Researcher: How does a small helical binder hold a surface where acidic groups and exposed backbone lie beside aromatic rings? The target is a DUF3800 domain-containing protein from Bacteroidota, and the binder has 87 residues.

Target: MLDFYLLDDDENAPGYPEETGINIIGSIDFETFERLKAKRIIPERFDYHSDFRWDKVLIQQIRNNIQEHMLNDSDVGPLLQLLDIAKAHGSGLMAFAD

Starting binder: DAEQVRILRRLIGYIERRYRRLRPFFSAGARRAIESTVEYYKKVAAAVAAGGEAGKSRAYRRWRFRKRLRALLRVKAAVDAVERANQ

Folding the sequences together gives this model.
């Protein structure tokens, strides 16, 4: 699973979550992530098998992409939950691959 | 760590042998997920064996190994479940 954590845009990414004591806020499986890329909701430059971060600007772009393409789409739920948590905290996201 | 690489390669080998036999019983999506995961972890095991994580802390290596092990055990469980269902 690709595991997501809160990471403020002004903070350096930790090498691993326990370095900063952050908790996992959600995960996305491989097929869901790849389908979201195919639907152009997640930018294709992001690899499921890599560590990466999404700043607040990118989070808003992904949220806009969902609004433009979401119609009876069960793939969006897990992603939207992550984005909503990030927005509620005024934070970016950090993803750790397997 | 040579022991971590050995454990990962052992799980990969187990998954591959059974998956090859059981492939027709998986959905197209499950096939893509399992095949991508196996290919990825072969590359990971090779990179770690070659010292690709030498600059990382012991805590990082332990955390990353546990995460990788958990991922492979999930794939193993999925393959084992299909095997049981199709015996």
């Amino acid at each position: 699973m690709l595991d997501f954590y809160l990471l403020d845009d002004d903070e350096n990414a930790p090498g691993y979550p326990e370095e900063t004591g952050i908790n996992i806020i959600g995960s996305i499986d491989f097929e869901t992530f790849e389908r979201l890329k195919a639907k152009r909701i997640i930018p294709e430059r992001f690899d499921y098998h890599s560590d990466f971060r999404w700043d607040k600007v990118l989070i808003q772009q992904i949220r806009n992409n969902i609004q433009e393409h979401m119609l009876n789409d069960s793939d969006v739920g897990p992603l939207l939950q992550l984005l909503d948590i990030a927005k509620a905290h005024g934070s970016g996201l950090m993803a750790f691959a397997d | 760590d040579a022991e971590q690489v050995r454990i990962l390669r052992r799980l990969i080998g187990y998954i591959e042998r059974r998956y090859r036999r059981l492939r027709p019983f998986f959905s197209a999506g499950a096939r893509r997920a399992i095949e991508s995961t196996v290919e990825y972890y072969k590359k990971v095991a090779a990179a770690v064996a070659a010292g690709g994580e030498a600059g990382k802390s012991r805590a990082y290596r332990r955390w990353r190994f546990r995460k990788r092990l958990r991922a492979l055990l999930r794939v193993k469980a999925a393959v084992d479940a299909v095997e049981r269902a199709n015996q």

Modeller: It has to pair polar groups while covering the rings. Every structure and change in binding here is computed, not measured. Initially, the binder's second helix meets target F30, E31 and H49. Its third covers target Y16, P17 and F96 and reaches both ends of the target chain, M1 and D98.

Researcher: Tell me whether the Y60H variant gains or loses affinity.

Modeller: It is predicted to gain. Binder Y60, in the third helix, rests against target G15 and Y16. Histidine keeps both contacts and adds a hydrogen bond to the G15 backbone, so the smaller ring probably puts a polar atom where this loop can use it. Binder W63 also picks up target E18, while binder A59 loses Y16. Y60H enters the working design.

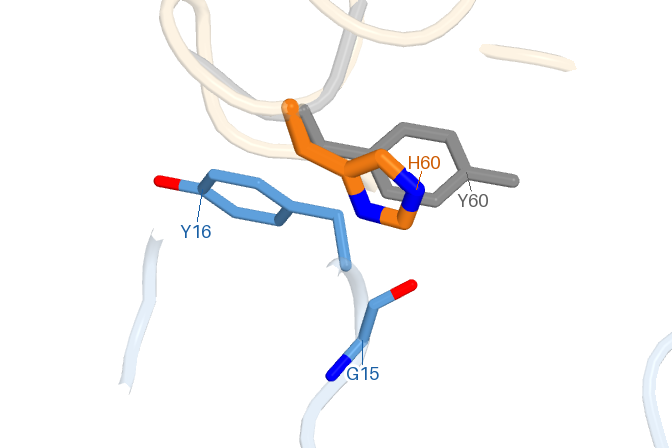
Y60H beside target G15 and Y16, with the old side chain gray, the new one orange and target residues blue. The close-ups each come from a single predicted structure, whose polar contacts are dashed; the discussion ignores those that don't recur across predictions.

Researcher: Y41F: good idea or bad idea for binding?

Modeller: Good idea; predicted affinity rises sharply. Binder Y41, in the second helix, lies against target D98 and hydrogen-bonds to it. Phenylalanine keeps the packing without the bond, and binder A59 regains target Y16. Lost contacts don't explain a gain, but perhaps the hydroxyl crowds D98 or costs more to strip of water than its bond repays. Y41F carries forward.

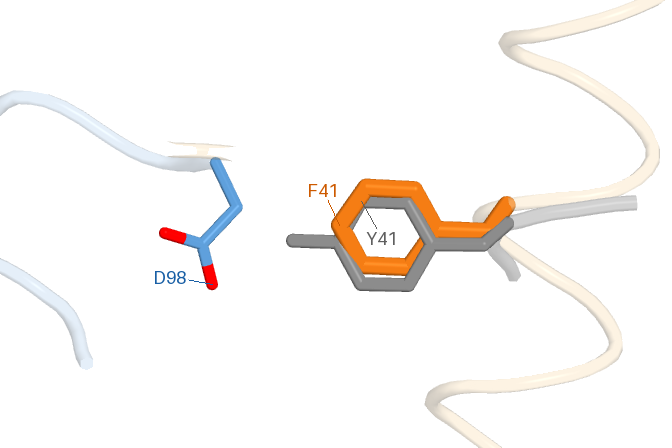
Y41F next to target D98.

Researcher: What consequence does W63F have for binding?

Modeller: Modelled binding becomes weaker. Binder W63, in the third helix, covers target Y16, P17 and F96. Phenylalanine reaches the same residues, but its single ring presumably covers less of them. Binder A71 also loses touch with target D98. Tryptophan stays.

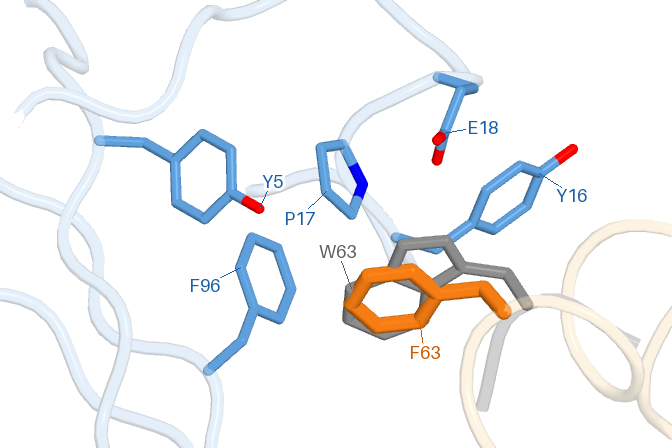
W63F among target Y5, Y16, P17, E18 and F96.

Researcher: Can the A71S variant out-bind the working design?

Modeller: No, the prediction is about a tie. Binder A71, in the third helix, sits against target D98. Serine hydrogen-bonds to D98 and the target's M1 backbone. Binder R66 gains a salt bridge to target E18, and binder K67 shifts its packing from D98 to D3. The new bonds may only replace bonds to water, and alanine remains.

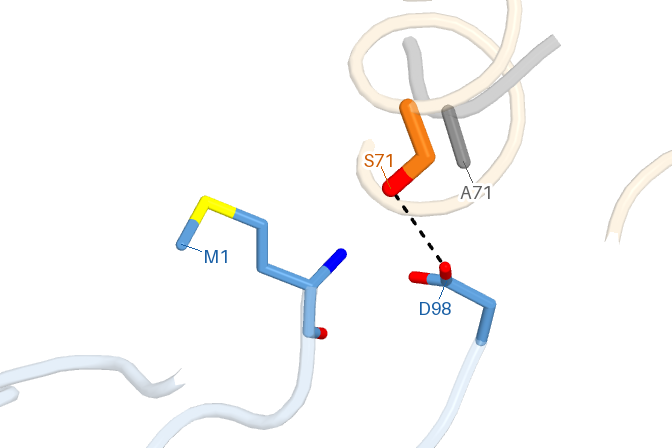
A71S with target M1 and D98.

Researcher: Does R32L+H60Y gain or lose affinity?

Modeller: Neither; predicted affinity is about unchanged. In the second helix, binder R32 gives up its salt bridge to target E31, and leucine leans on target F30 instead. Restoring Y60 removes that position's hydrogen bond to the target's G15 backbone, and binder R64 loses its bond there too. Since histidine was favored earlier, leucine may be offsetting a loss, but it isn't tested alone. Neither swap is kept.

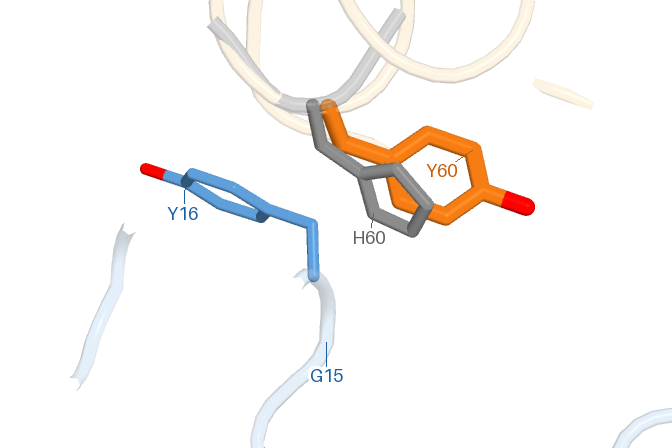
The H60Y swap beside target G15 and Y16.

Researcher: Is G29F a good idea or a bad one?

Modeller: A bad one; computed binding drops. Binder G29, in the second helix, only grazes target E31. Phenylalanine presses against E31 and target R35, so contact grows, but a bulky nonpolar ring may keep those charged groups from water or from their preferred positions. Glycine stays.

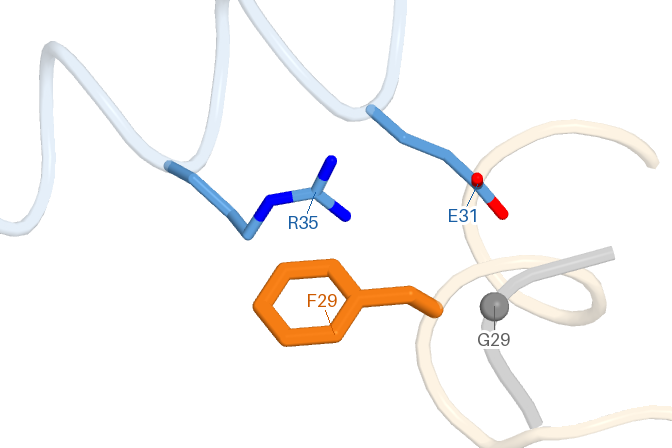
G29F near target E31 and R35.

Researcher: What does R32K+R68D do to binding?

Modeller: Predicted binding becomes much weaker. Beforehand, binder R32 pairs with target E31, and binder R68, in the third helix, lies against target D98. The variant has no reliable bound arrangement, so its contacts can't be read. Lysine preserves a positive charge, whereas aspartate brings a negative one toward D98. Repulsion there is plausible, though the pair doesn't isolate it. Both swaps are dropped.

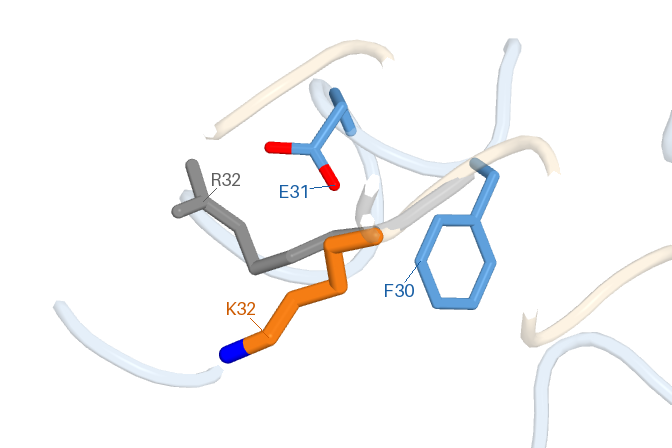
R32K near target F30 and E31, with the variant laid onto the earlier design's pose.

Researcher: Can R68A out-bind the working design?

Modeller: No, it is predicted to fall short. Alanine loses the arginine's contact with target D98 and finds no lasting replacement. A long, positive side chain seems useful beside this acidic chain end, which would also fit the result with aspartate. Binder R68 stays.

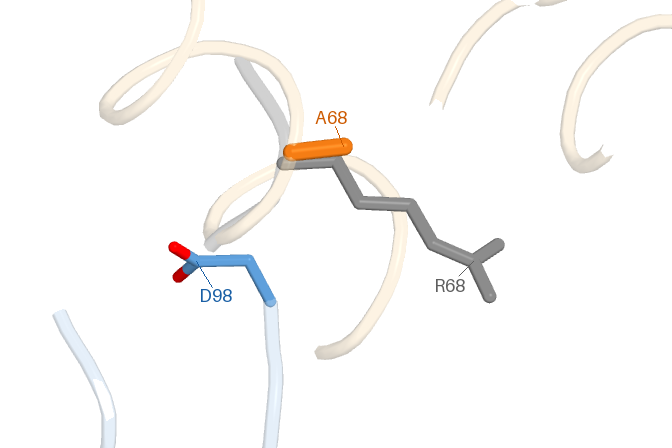
R68A beside target D98.

Researcher: Tell me whether A59R gains or loses affinity.

Modeller: Neither; modelled affinity is about the same. Binder A59, in the third helix, touches target Y16, and so does arginine. The extra length and charge find no new partner, and the working design keeps alanine.

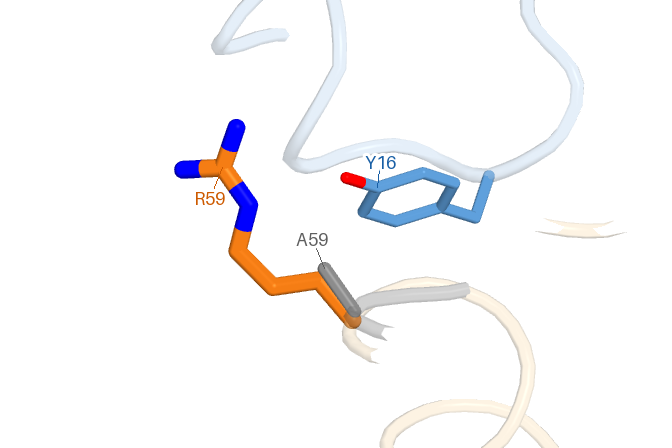
A59R against target Y16.

Researcher: S57G: good or bad for binding?

Modeller: Neither, really. Predicted binding holds steady. Binder S57 lies in a loop and just brushes target Y16, while glycine makes no consistent contact. That marginal touch apparently contributes little. The swap isn't adopted.

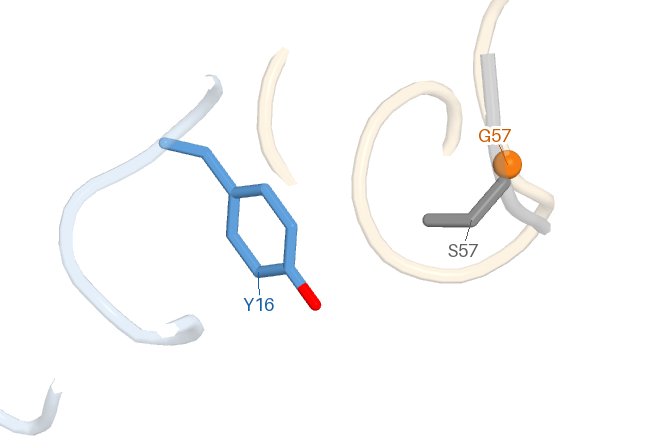
S57G near target Y16.

Researcher: What consequence does G29S have?

Modeller: Essentially none for predicted binding. Where glycine hardly reaches target E31, serine hydrogen-bonds to it, while binder A71 loses its contact with target D98. A small polar group seems to fit where phenylalanine is costly, but a bond at this edge may be worth little against water. G29 remains.

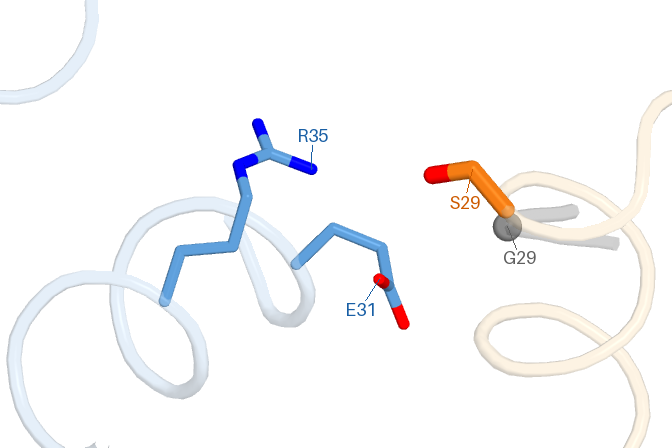
G29S with target E31 and R35.

Researcher: Can R32A+Y40H out-bind the working design?

Modeller: Yes, it is predicted to. Alanine gives up binder R32's salt bridge to target E31 and only skims target F30. Further along the second helix, binder Y40 lies against target H49 and D98 and hydrogen-bonds to the D98 backbone. Histidine keeps that bond and the H49 contact, but no longer packs against D98.

A smaller ring may ease crowding there, although the contacts show no clear source of gain and neither swap can take the credit alone. The salt bridge does appear dispensable. Both swaps join the working design.

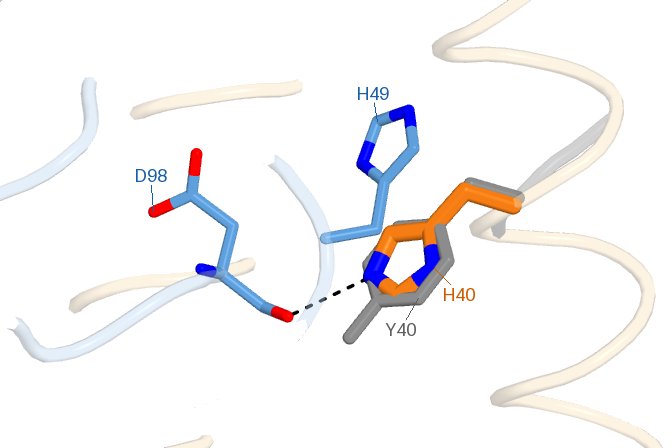
The Y40H swap beside target H49 and D98.

Researcher: Does the A59R+K67R variant gain or lose affinity?

Modeller: It loses heavily in the prediction. Binder R59 makes only glancing contact with target Y16. Binder K67, in the third helix, forms salt bridges to target D3 and D98, bonds to the M1 backbone and packs along F96, A97 and D98. Arginine keeps the bridges and adds backbone bonds to F96 and A97, but the packing goes, as does binder R68's contact with D98.

A59R alone was about neutral in an earlier working design, so K67R is the likelier cause. Its broad, flat tip may fit poorly where lysine's compact one nestles. Neither swap is kept.

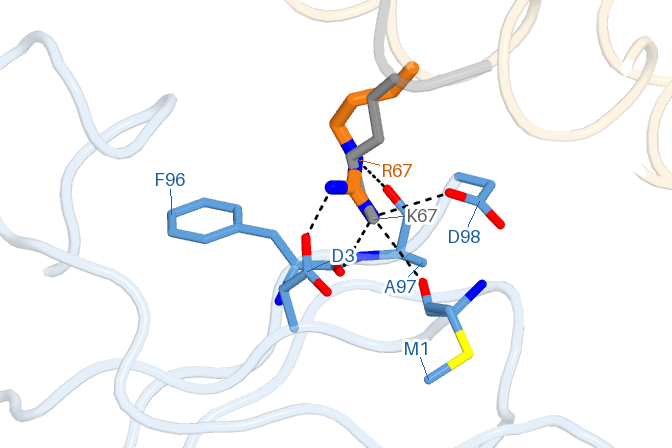
The K67R swap among target M1, D3, F96, A97 and D98.

Researcher: Is A30V good or bad for binding?

Modeller: Neither; computed binding stays about level. Binder A30, in the second helix, is scarcely in contact with target E31. With valine, the binder backbone hydrogen-bonds to E31, but the larger side chain gains no packing of its own. Alanine remains.

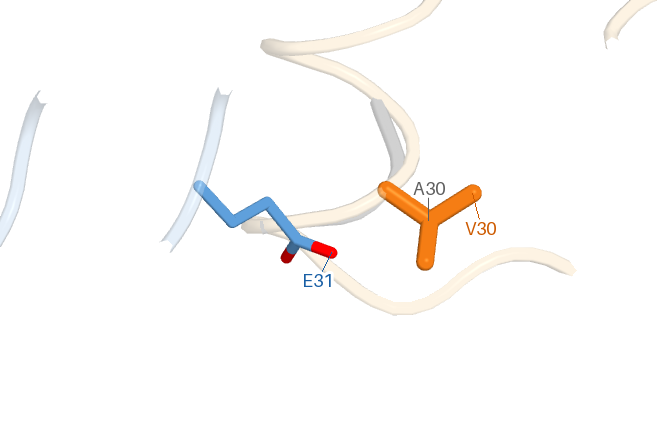
A30V near target E31.

Researcher: What consequence does W63R have for binding?

Modeller: Predicted binding becomes far weaker. Tryptophan spans target Y16, P17 and F96, whereas the arginine variant yields no trustworthy placement on the target. A flexible, charged chain is probably a poor cover for that patch. Together with the phenylalanine result, this suggests a need for a broad aromatic face. Binder W63 stays.

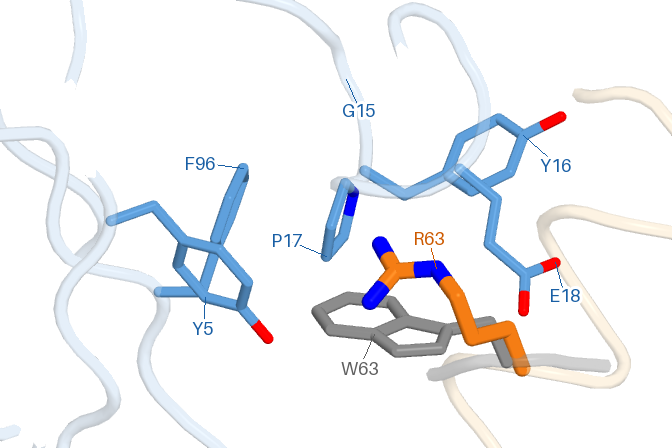
W63R with target Y5, G15, Y16, P17, E18 and F96, the variant laid onto the earlier design's pose.

Researcher: Can A32R+H40R out-bind the working design?

Modeller: No, it is predicted to fall far short. The restored binder R32 only brushes target F30, without recovering its bridge to E31. Binder R40 still lies against target H49, but hydrogen-bonds to that residue's backbone instead of D98's. Both tyrosine and histidine make the D98 bond, so losing it may matter, though this pair can't separate the swaps. A32 and H40 remain.

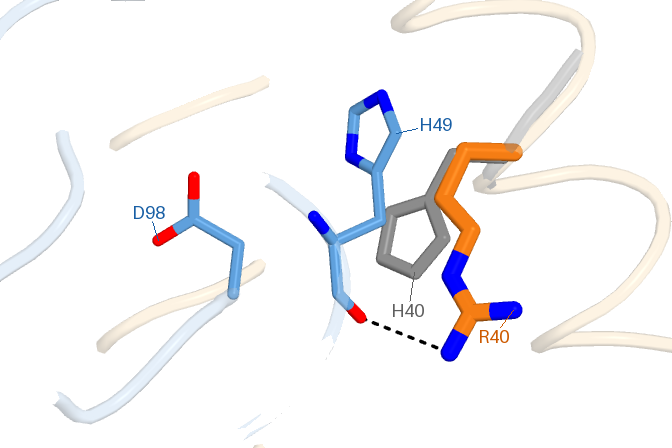
The H40R swap with target H49 and D98.

Researcher: Tell me whether G29K gains or loses affinity.

Modeller: It loses predicted affinity. Lysine reaches target E31, which glycine barely does, but forms no salt bridge and brings its positive charge close to target R35. Repulsion may add to a size problem, since phenylalanine also loses here while serine is tolerated. Glycine stays.

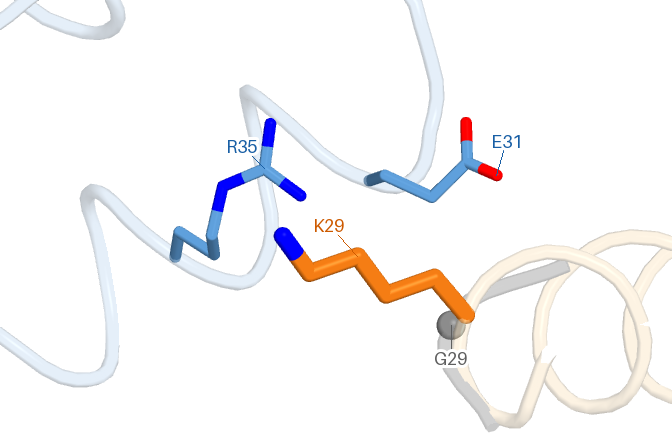
G29K near target E31 and R35.

Researcher: Which design comes out best overall?

Modeller: The one carrying R32A+Y40H+Y41F+Y60H. It is predicted to bind far better than the start, with a confidently modelled interface.

Final binder: DAEQVRILRRLIGYIERRYRRLRPFFSAGARAAIESTVEHFKKVAAAVAAGGEAGKSRAHRRWRFRKRLRALLRVKAAVDAVERANQ

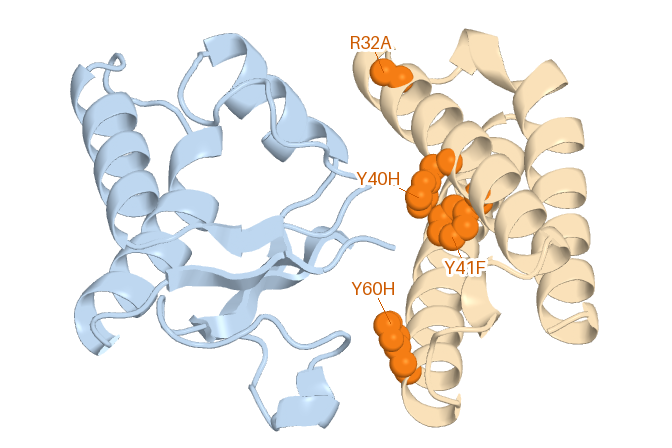
The whole final complex, with the target pale blue, the binder pale orange and side chains that differ from the start as orange spheres.

Researcher: What does this target want from a binder?

Modeller: Along the binder's third helix, the predictions favor a broad aromatic W63 over target Y16, P17 and F96, and H60 bonding to the target's G15 backbone. They favor positive side chains by the acidic chain end: K67 between target D3 and D98, and R68 alongside D98. Binder R64 also bridges to target D51, though it is never varied.

Along the second helix, they favor F41, a ring without a hydroxyl, against target D98. H40, paired with A32, works well where it touches target H49 and bonds to the D98 backbone. The untested binder A33 and S36 cover target F30.

The predictions argue against large side chains at binder position 29, shrinking or charging 63, and shortening 68. Less certainly, because these come in paired swaps, they disfavor an acid at 68 and arginine at 40 or 67. Extra hydrogen bonds from positions 29, 30 and 71 bring no clear predicted gain, so fit appears to matter more than added contacts.